# Mutations in a helical minibinder against a ParB N-terminal domain

A tryptophan on one of the target's helices lay against a cluster of hydrophobic side chains from the starting binder. The site around it combined helices, strands and loops of the target, a ParB N-terminal domain-containing protein from Actinomycetes. The 93-residue binder met this surface mainly with its second and fourth helices.

Target sequence: MSQREFFQFLAYRWDVTKAQQIAATLPVHRFDPQPWFGWLNAVALNEEHISTVDLDRPIIAVRLREAEGNAMIIDGWHRIARAQREGVTALPIVVLSEDQEYQVRIFGGDKPGKHGS

Starting binder sequence: QQEEEDILFLLFKNSKYRLKFMKVLFMLMKEYLKYKREQDELDEEQLEELEEILEMMEQLIKKMETKDPGSNKEFIRQFIKLLKKFLKLVLKQ

Predicted complex (target, then binder):
């Protein structure tokens, strides 16, 4: 691993590189990204990266125990943005369980161990 | 388990289940404010403004739980507007 990826949303941070390793062992599903287009304004995107992302790389969603097992997308927001631009109607996705999410969570909720702010 | 995962991401496509994602975002925003209060990193004016936004978002979630689905488009629009306002205030930090 020469490069580590992270995703942070407010007081939660996840190790995306580790999430990708777990996701490689899980079923890949297909989903229509259209319902997610309205949420693109809630994440920070690098406009330059949108045209260069690999649409075949699975999006990663994680189930949050604190949110009744509902899922948050922690990897793939640029891919969803590209899908909006290009009219793509199906993207690959993997969903991590609550236990797997907690494994890749760096900090947030009841999990200690903050990285410097 | 696979059928439930397929249903889960189809449910995110269905407007009936957009409420679940709003609840995820709301919970993450509440946890953020709790953390910032414990760290004493926000002044009183910032705290009051963020708490007001969260209260309005909570009311929208409650309305969506009790109203006919036909009203959901407007509630979702208002929720997104409040979310953007919350995030803008947070990023000024």
């Amino acid at each position: 691993m020469s490069q580590r990826e992270f995703f942070q949303f407010l007081a939660y941070r996840w190790d995306v590189t580790k999430a990708q390793q777990i996701a490689a062992t899980l079923p890949v599903h297909r989903f229509d990204p259209q319902p997610w287009f309205g949420w693109l304004n809630a994440v920070a995107l690098n406009e330059e990266h949108i045209s260069t992302v690999d649409l075949d790389r699975p999006i990663i969603a994680v189930r949050l125990r604190e949110a009744e097992g509902n899922a948050m997308i922690i990897d793939g927001w640029h891919r969803i943005a590209r899908a909006q631009r290009e009219g793509v109607t199906a993207l690959p996705i993997v969903v991590l369980s609550e236990d797997q999410e907690y494994q890749v969570r760096i900090f947030g909720g009841d999990k200690p161990g903050k990285h410097g702010s | 388990q696979q059928e439930e995962e397929d249903i889960l991401f189809l449910l995110f496509k269905n407007s009936k289940y957009r409420l679940k994602f709003m609840k995820v975002l709301f919970m993450l925003m509440k946890e953020y404010l709790k953390y910032k209060r414990e760290q004493d990193e926000l002044d009183e004016e910032q705290l009051e403004e963020l708490e007001e936004i969260l209260e309005m978002m909570e009311q929208l979630i409650k309305k969506m739980e009790t109203k006919d689905p036909g009203s959901n488009k407007e509630f979702i629009r208002q929720f997104i507007k409040l979310l953007k306002k919350f995030l803008k205030l947070v990023l000024k930090q």

Nothing was measured in the laboratory; all structures and outcomes were computed. Every mutation was in the binder, and each variant was built on and compared with the running best, initially the starting design.

## Leucine 28 to glutamine

Leu28, in helix 2, rested against the target's Phe9, Tyr12 and Met72. The glutamine variant was predicted to bind worse and was dropped. It had no reliable modelled placement, so its contacts were unknown, but a polar amide was probably a poor match for these aromatic and nonpolar partners.

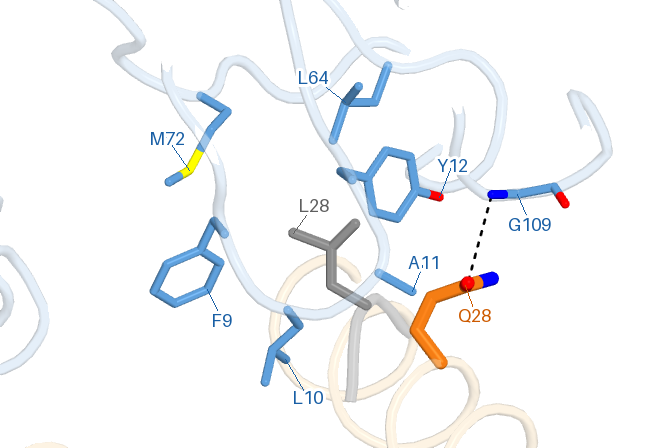
Leucine 28 to glutamine near target Phe9, Tyr12 and Met72, with the old side chain gray, the new one orange and target residues blue. These views use one predicted model apiece and draw its polar contacts as dashes; only those that persist from model to model count as bonds in the text.

## Methionine 22 to isoleucine

Met22, also in helix 2, touched the target's Trp39. The prediction for isoleucine was reduced binding, and the starting design was kept. Again the complex could not be placed with confidence. A shorter, branched side chain may have fitted the indole ring less well than flexible methionine.

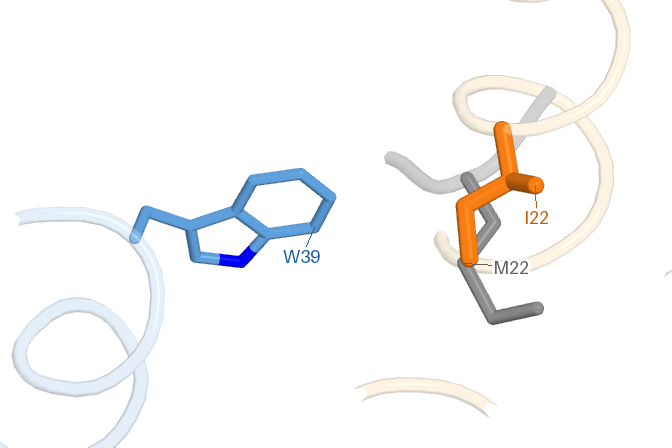
Methionine 22 to isoleucine beside target Trp39.

## Phenylalanine 21 to glutamine

Phe21, in helix 2, contacted the target's Trp36, Trp39, Met72 and Trp77. According to the model, glutamine greatly increased binding, and this variant became the running best. The binder shifted, and Gln21 hydrogen-bonded to the backbone of target Pro35. In helix 1, Ile7 reached target Asn41 and Leu11 reached target Gly38 and Trp39. Despite its hydrophobic neighbours, the phenyl ring may have obstructed a better fit, whereas an amide could pair with exposed backbone.

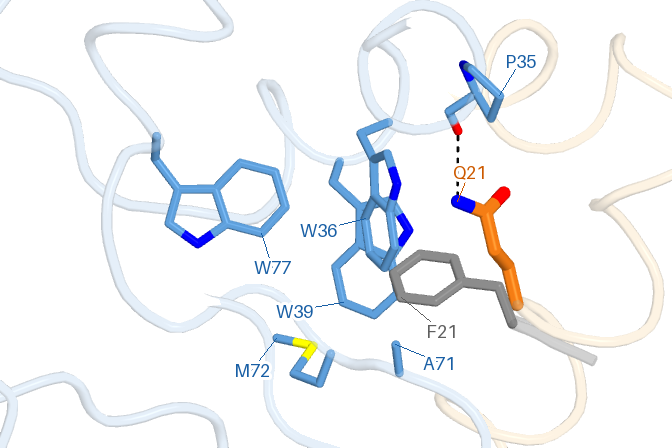
Phenylalanine 21 to glutamine among target Pro35, Trp36, Trp39 and Met72.

## Isoleucine 7 to phenylalanine and glutamine 21 to glycine

Ile7 lay against target Asn41, and Gln21 held the hydrogen bond to target Pro35. The pair was computed to be strongly destabilizing for binding and was discarded. No dependable arrangement emerged. Glycine removed the amide and tends to weaken helices, while phenylalanine added bulk, so either could have been responsible.

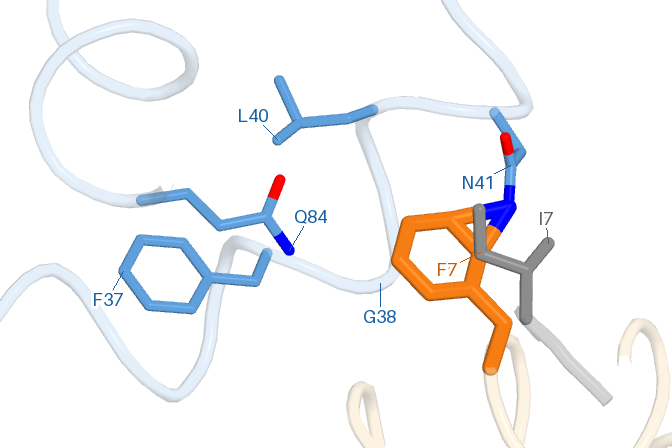
Isoleucine 7 to phenylalanine near target Gly38 and Asn41.

## Leucine 25 to methionine, glutamate 31 to aspartate and leucine 87 to isoleucine

In helix 2, Leu25 contacted target Phe9 and Trp39, and Glu31 contacted target Tyr12. Leu87, in helix 4, grazed target Leu10. Per the model, these mutations probably impaired recognition, and they were not kept. Met25 added target Met72, Asp31 retained Tyr12, and Ile87 met Phe9 and Leu10. However, the binder moved and Ile7 and Leu11 lost their contacts, which may have outweighed the local gains.

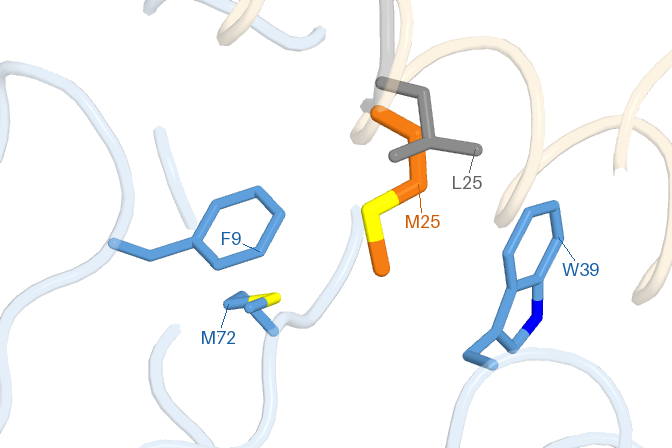
Leucine 25 to methionine among target Phe9, Trp39 and Met72.

## Glutamate 4 to serine, methionine 27 to leucine and glutamate 41 to glutamine

Met27, in helix 2, spanned the target's Tyr12, Leu64, Glu66 and Ala67. Glu4, in helix 1, brushed target Asn41, and the binder's loop residue Glu41 had no stable partner. This variant was expected to bind far worse and was dropped. Leu27 kept only Glu66 and Ala67, Ser4 and Gln41 made no lasting contact, and Ile7 and Leu11 disengaged. Leucine's shorter reach was a plausible but unisolated cause.

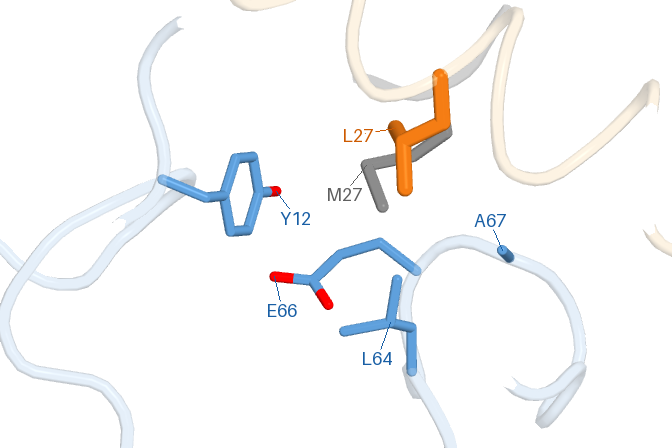
Methionine 27 to leucine near target Tyr12, Leu64, Glu66 and Ala67.

## Leucine 8 to valine, tyrosine 17 to phenylalanine and arginine 18 to glutamine

Leu8, in helix 1, lightly touched target Gly38 and Asn41. In helix 2, Tyr17 lay on target Pro35 and Arg18 had no steady partner. The prediction was enhanced binding, and all three mutations entered the running best.

Val8 made no stable contact, but Phe17 touched both Pro35 and Trp36 of the target. Gln18 hydrogen-bonded to target Trp39 and the Pro35 backbone, while Gln21 switched to the backbone of target Ala71. A less polar ring and a second anchoring amide plausibly helped, although their contributions could not be separated.

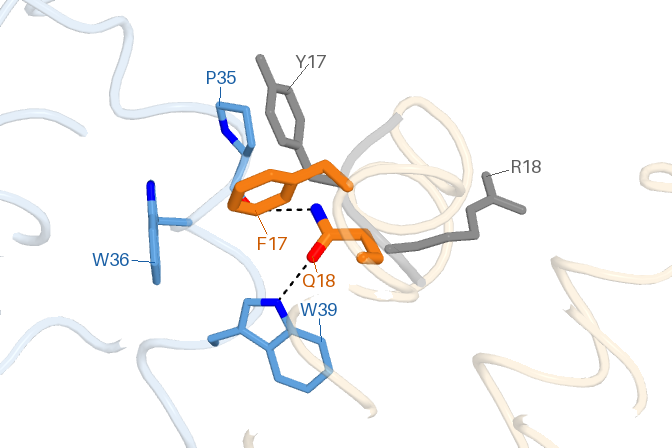
Tyrosine 17 to phenylalanine and arginine 18 to glutamine beside target Pro35, Trp36 and Trp39.

## Phenylalanine 17 to tyrosine and leucine 25 to glutamine

Phe17 sat against target Pro35 and Trp36, and Leu25 against target Phe9 and Trp39. In the model, the two mutations sharply decreased binding, and they were discarded. The binder shifted, leaving Tyr17 only marginally in contact, while Gln25 stayed between the two aromatic residues. Both mutations put polar groups against largely nonpolar surfaces, a likely cost.

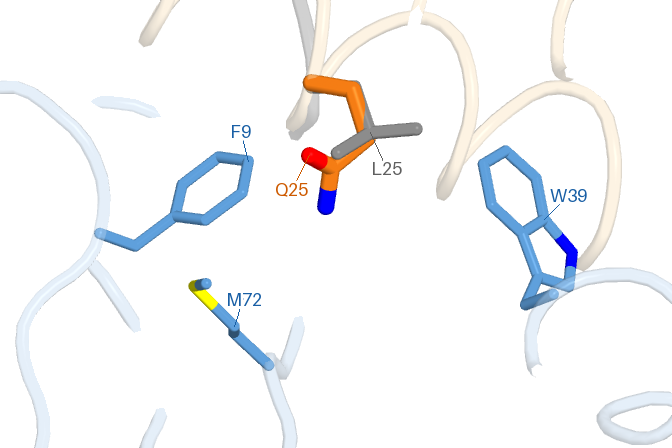
Leucine 25 to glutamine near target Phe9, Trp39 and Met72.

## Lysine 23 to tyrosine, methionine 29 to valine and leucine 87 to valine

In helix 2, Lys23 formed a salt bridge with target Glu68 and Met29 contacted target Leu10. Leu87 skimmed target Leu10 and Ala42. The set was computed to destabilize binding severely and was not kept. Tyr23 lay against target Ala67 and Glu68, both valines stayed near Leu10, and the binder moved. The lost charge pair may have contributed, as may valine's poor helix propensity.

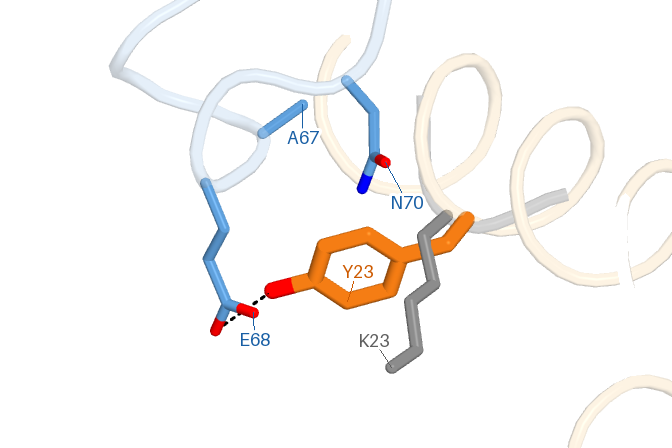
Lysine 23 to tyrosine near target Ala67, Glu68 and Asn70.

## Leucine 87 to lysine

This variant changed only Leu87, with its light contacts to target Leu10 and Ala42. The model indicated that lysine probably impaired recognition, so leucine stayed. Lys87 hydrogen-bonded to the Ala42 backbone, but the binder shifted and helix 1 left target Gly38 and Trp39 for other partners. The new bond apparently did not compensate for placing a charge at a hydrophobic edge.

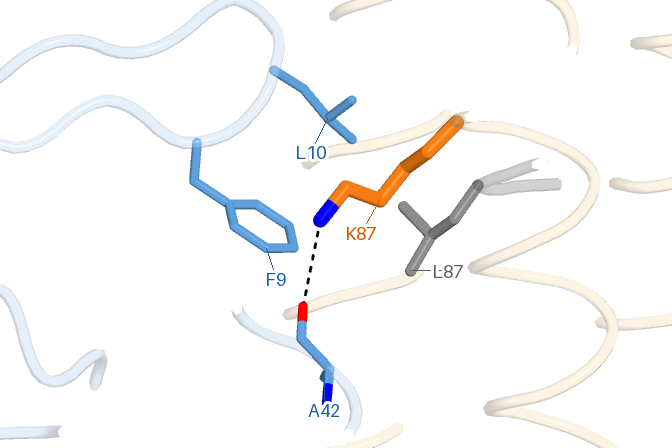
Leucine 87 to lysine near target Phe9, Leu10 and Ala42.

## Tyrosine 32 to histidine and tyrosine 35 to lysine

Further along helix 2, Tyr32 touched target Leu10 and Ala11, and Tyr35 touched Ala11. The variant was predicted to bind about as well, and the running best was unchanged. His32 kept Leu10 and Lys35 kept Ala11, suggesting that this target loop did not require tyrosine at either position.

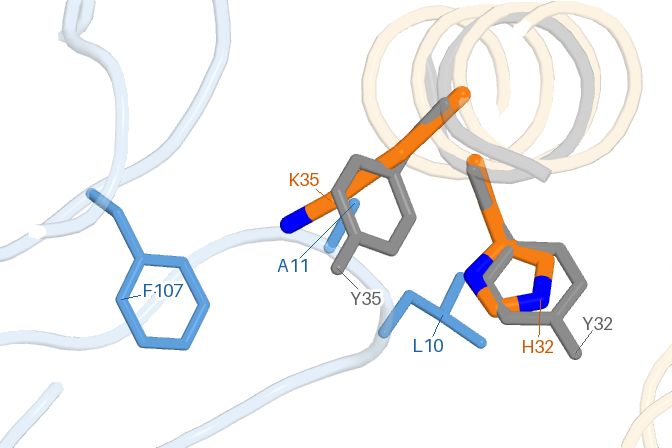
Tyrosine 32 to histidine and tyrosine 35 to lysine beside target Leu10 and Ala11.

## Lysine 20 to serine and methionine 27 to leucine

Lys20, in helix 2, rested on target Asn70, and Met27 reached target Tyr12, Leu64, Glu66 and Ala67. The prediction was reduced binding, and the pair was dropped. Ser20 retained Asn70, but Leu27 again lost Tyr12 and Leu64. The repeated loss cast suspicion on leucine, although it was never tested alone.

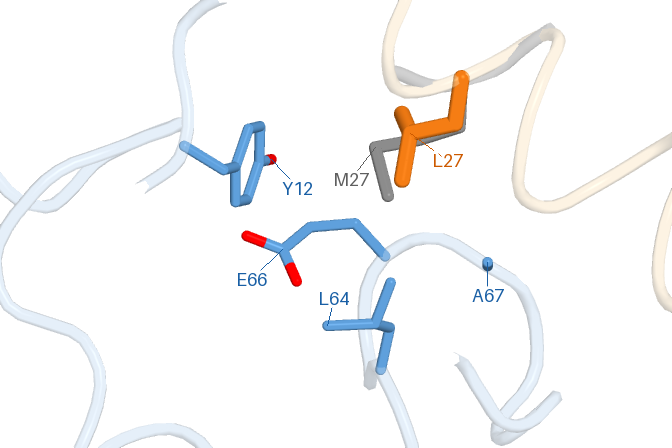
Methionine 27 to leucine among target Tyr12, Leu64, Glu66 and Ala67.

## Phenylalanine 17 to valine and glutamate 31 to leucine

Phe17 contacted target Pro35 and Trp36, and Glu31 lay against target Tyr12. According to the model, these mutations greatly decreased binding, and they were discarded. Val17 touched only Trp36, Leu31 traded Tyr12 for target Glu66, and Gln21 lost its bond to target Ala71. Valine probably covered too little surface, and leucine offered nothing to pair with a carboxylate.

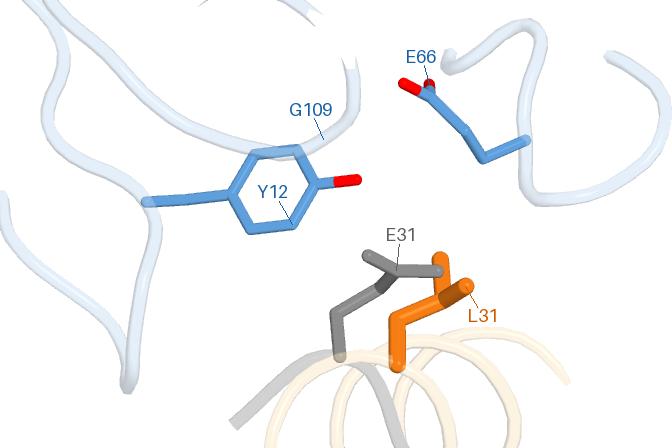
Glutamate 31 to leucine near target Tyr12 and Glu66.

## Lysine 20 to serine and glutamate 31 to arginine

Lys20 touched target Asn70, and Glu31 touched target Tyr12. This combination was computed to stabilize binding and became the running best. Ser20 hydrogen-bonded to Asn70 and the backbone of target Ala71. Arg31 hydrogen-bonded to Tyr12 and formed a salt bridge with target Glu66.

The binder shifted, releasing Ile7 and Leu11 and seating Phe17 against target Phe31, Ala61 and Ala71. A positive charge plausibly suited the neighbourhood of Glu66, though serine's new bonds and the repacking may have shared in the gain.

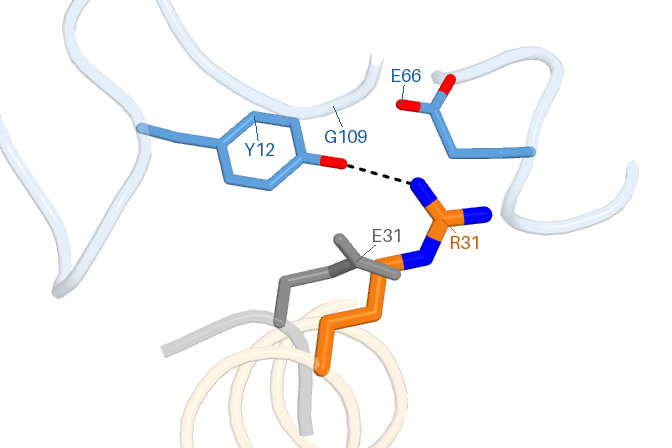
Glutamate 31 to arginine beside target Tyr12 and Glu66.

## Phenylalanine 17 to glutamine, isoleucine 80 to methionine and valine 90 to threonine

Phe17 now occupied a pocket of target Phe31, Trp36, Ala61, Ala71, Ile73 and Ile93. In helix 4, Ile80 contacted target Trp39 and Val90 grazed target Leu10. Per the model, the mutations probably caused a large loss of recognition, and they were not kept. In the shifted complex, Gln17 touched only target Pro35, Met80 moved to target Gly38, and Thr90 had no steady partner. Vacating the hydrophobic pocket was the likeliest explanation, though it was not isolated.

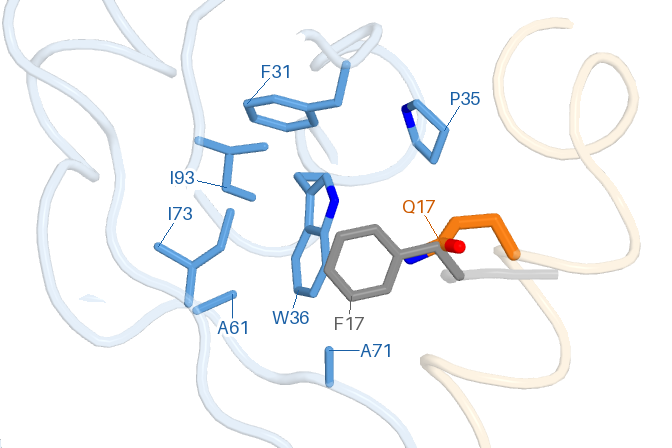
Phenylalanine 17 to glutamine near target Phe31, Pro35, Trp36, Ile73 and Ile93.

## Glutamine 2 to asparagine, valine 24 to alanine and isoleucine 76 to valine

Gln2, in helix 1, had no stable partner. Val24, in helix 2, touched target Leu64, Asn70, Ala71 and Met72, and Ile76, in helix 4, touched target Trp39. The variant was expected to bind about as well and was not adopted. Asn2 remained free, Val76 kept Trp39, and Ala24 kept only Asn70. Binder Leu28 picked up Leu64, perhaps compensating in part.

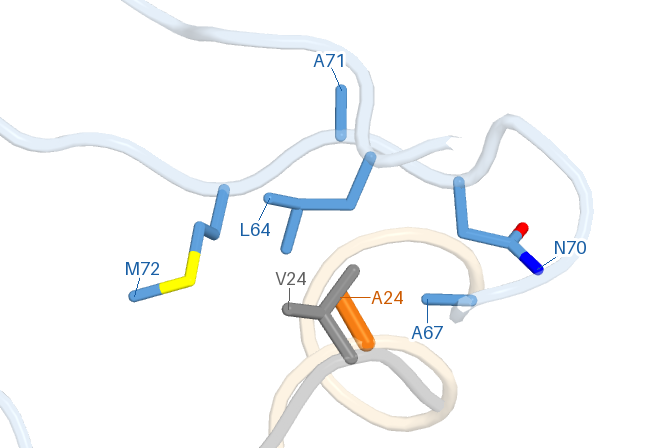
Valine 24 to alanine near target Leu64, Asn70, Ala71 and Met72.

## Valine 24 to alanine and tyrosine 32 to histidine

Val24 had those same partners, and Tyr32 lay on target Leu10 and Ala11. The prediction was essentially unchanged binding, so the running best stood. Ala24 kept Asn70 and His32 kept Leu10. As in the preceding variant, Arg31 lost its salt bridge to target Glu66, suggesting that this bridge was not indispensable.

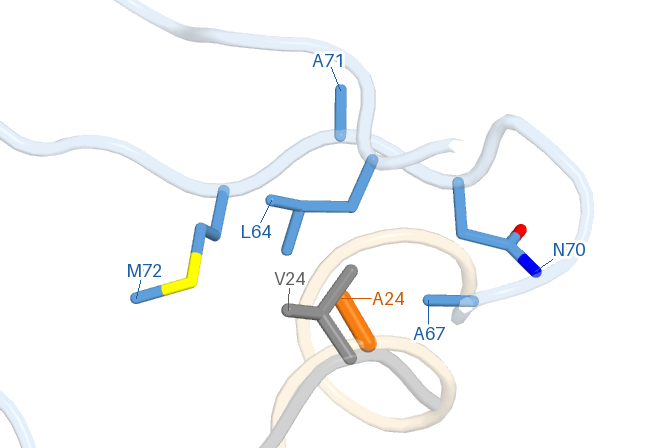
Valine 24 to alanine among target Leu64, Asn70, Ala71 and Met72.

## Glutamate 5 to serine and lysine 67 to valine

Neither Glu5, in helix 1, nor Lys67, in a binder loop, steadily contacted the target. In the model, the mutations left binding about the same, and they were not adopted. The replacements also made no lasting contacts, which probably explained the result.

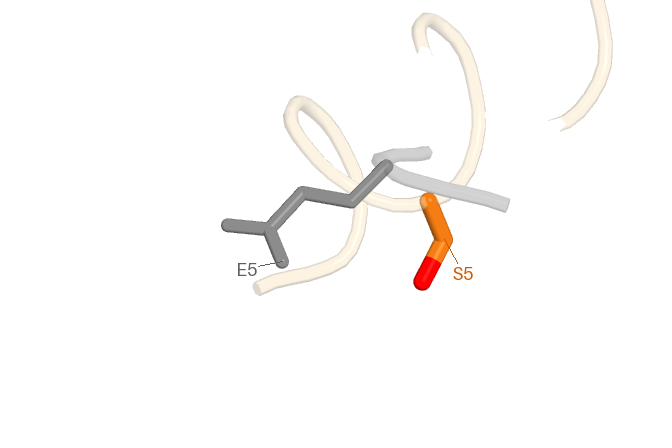
Glutamate 5 to serine, with no target residue close enough to draw.

## The final design and the target's preferences

The overall best design carried leucine 8 to valine, tyrosine 17 to phenylalanine, arginine 18 to glutamine, lysine 20 to serine, phenylalanine 21 to glutamine and glutamate 31 to arginine. It was predicted to bind far better than the starting design, through a confidently modelled interface.

Final binder sequence: QQEEEDIVFLLFKNSKFQLSQMKVLFMLMKRYLKYKREQDELDEEQLEELEEILEMMEQLIKKMETKDPGSNKEFIRQFIKLLKKFLKLVLKQ

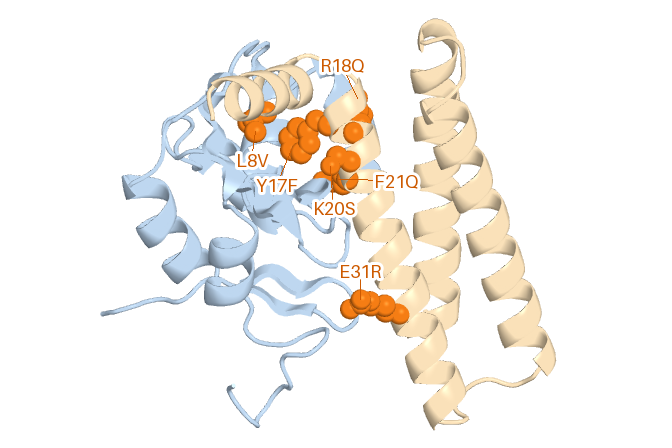
The final complex, with the target pale blue, the binder pale orange and side chains differing from the start as orange spheres.

The predictions favored an interface carried by helix 2, with polar anchors set among hydrophobic contacts. Glutamine at binder position 21, which finally bonded to the backbone of target Ala71 and Ile73, was the only gain traced to a single mutation. Combined variants supported phenylalanine at 17 for the pocket beside target Trp36, glutamine at 18 for Trp39, serine at 20 for Asn70 and Ala71, and arginine at 31 for Tyr12 and Glu66.

Around the target's Phe9, Leu10, Trp39 and Met72, the predictions favored keeping the binder's Met22, Leu25, Leu28 and Leu87, with Met27 toward the Glu66 loop. Binder positions 24, 32, 35 and 76 tolerated the substitutions tried. The choices to avoid, judged from single mutations, were phenylalanine at 21, isoleucine at 22, glutamine at 28 and lysine at 87. Less certainly, the predictions also disfavored a small or polar residue at 17, glycine at 21, glutamine at 25 and leucine at 27.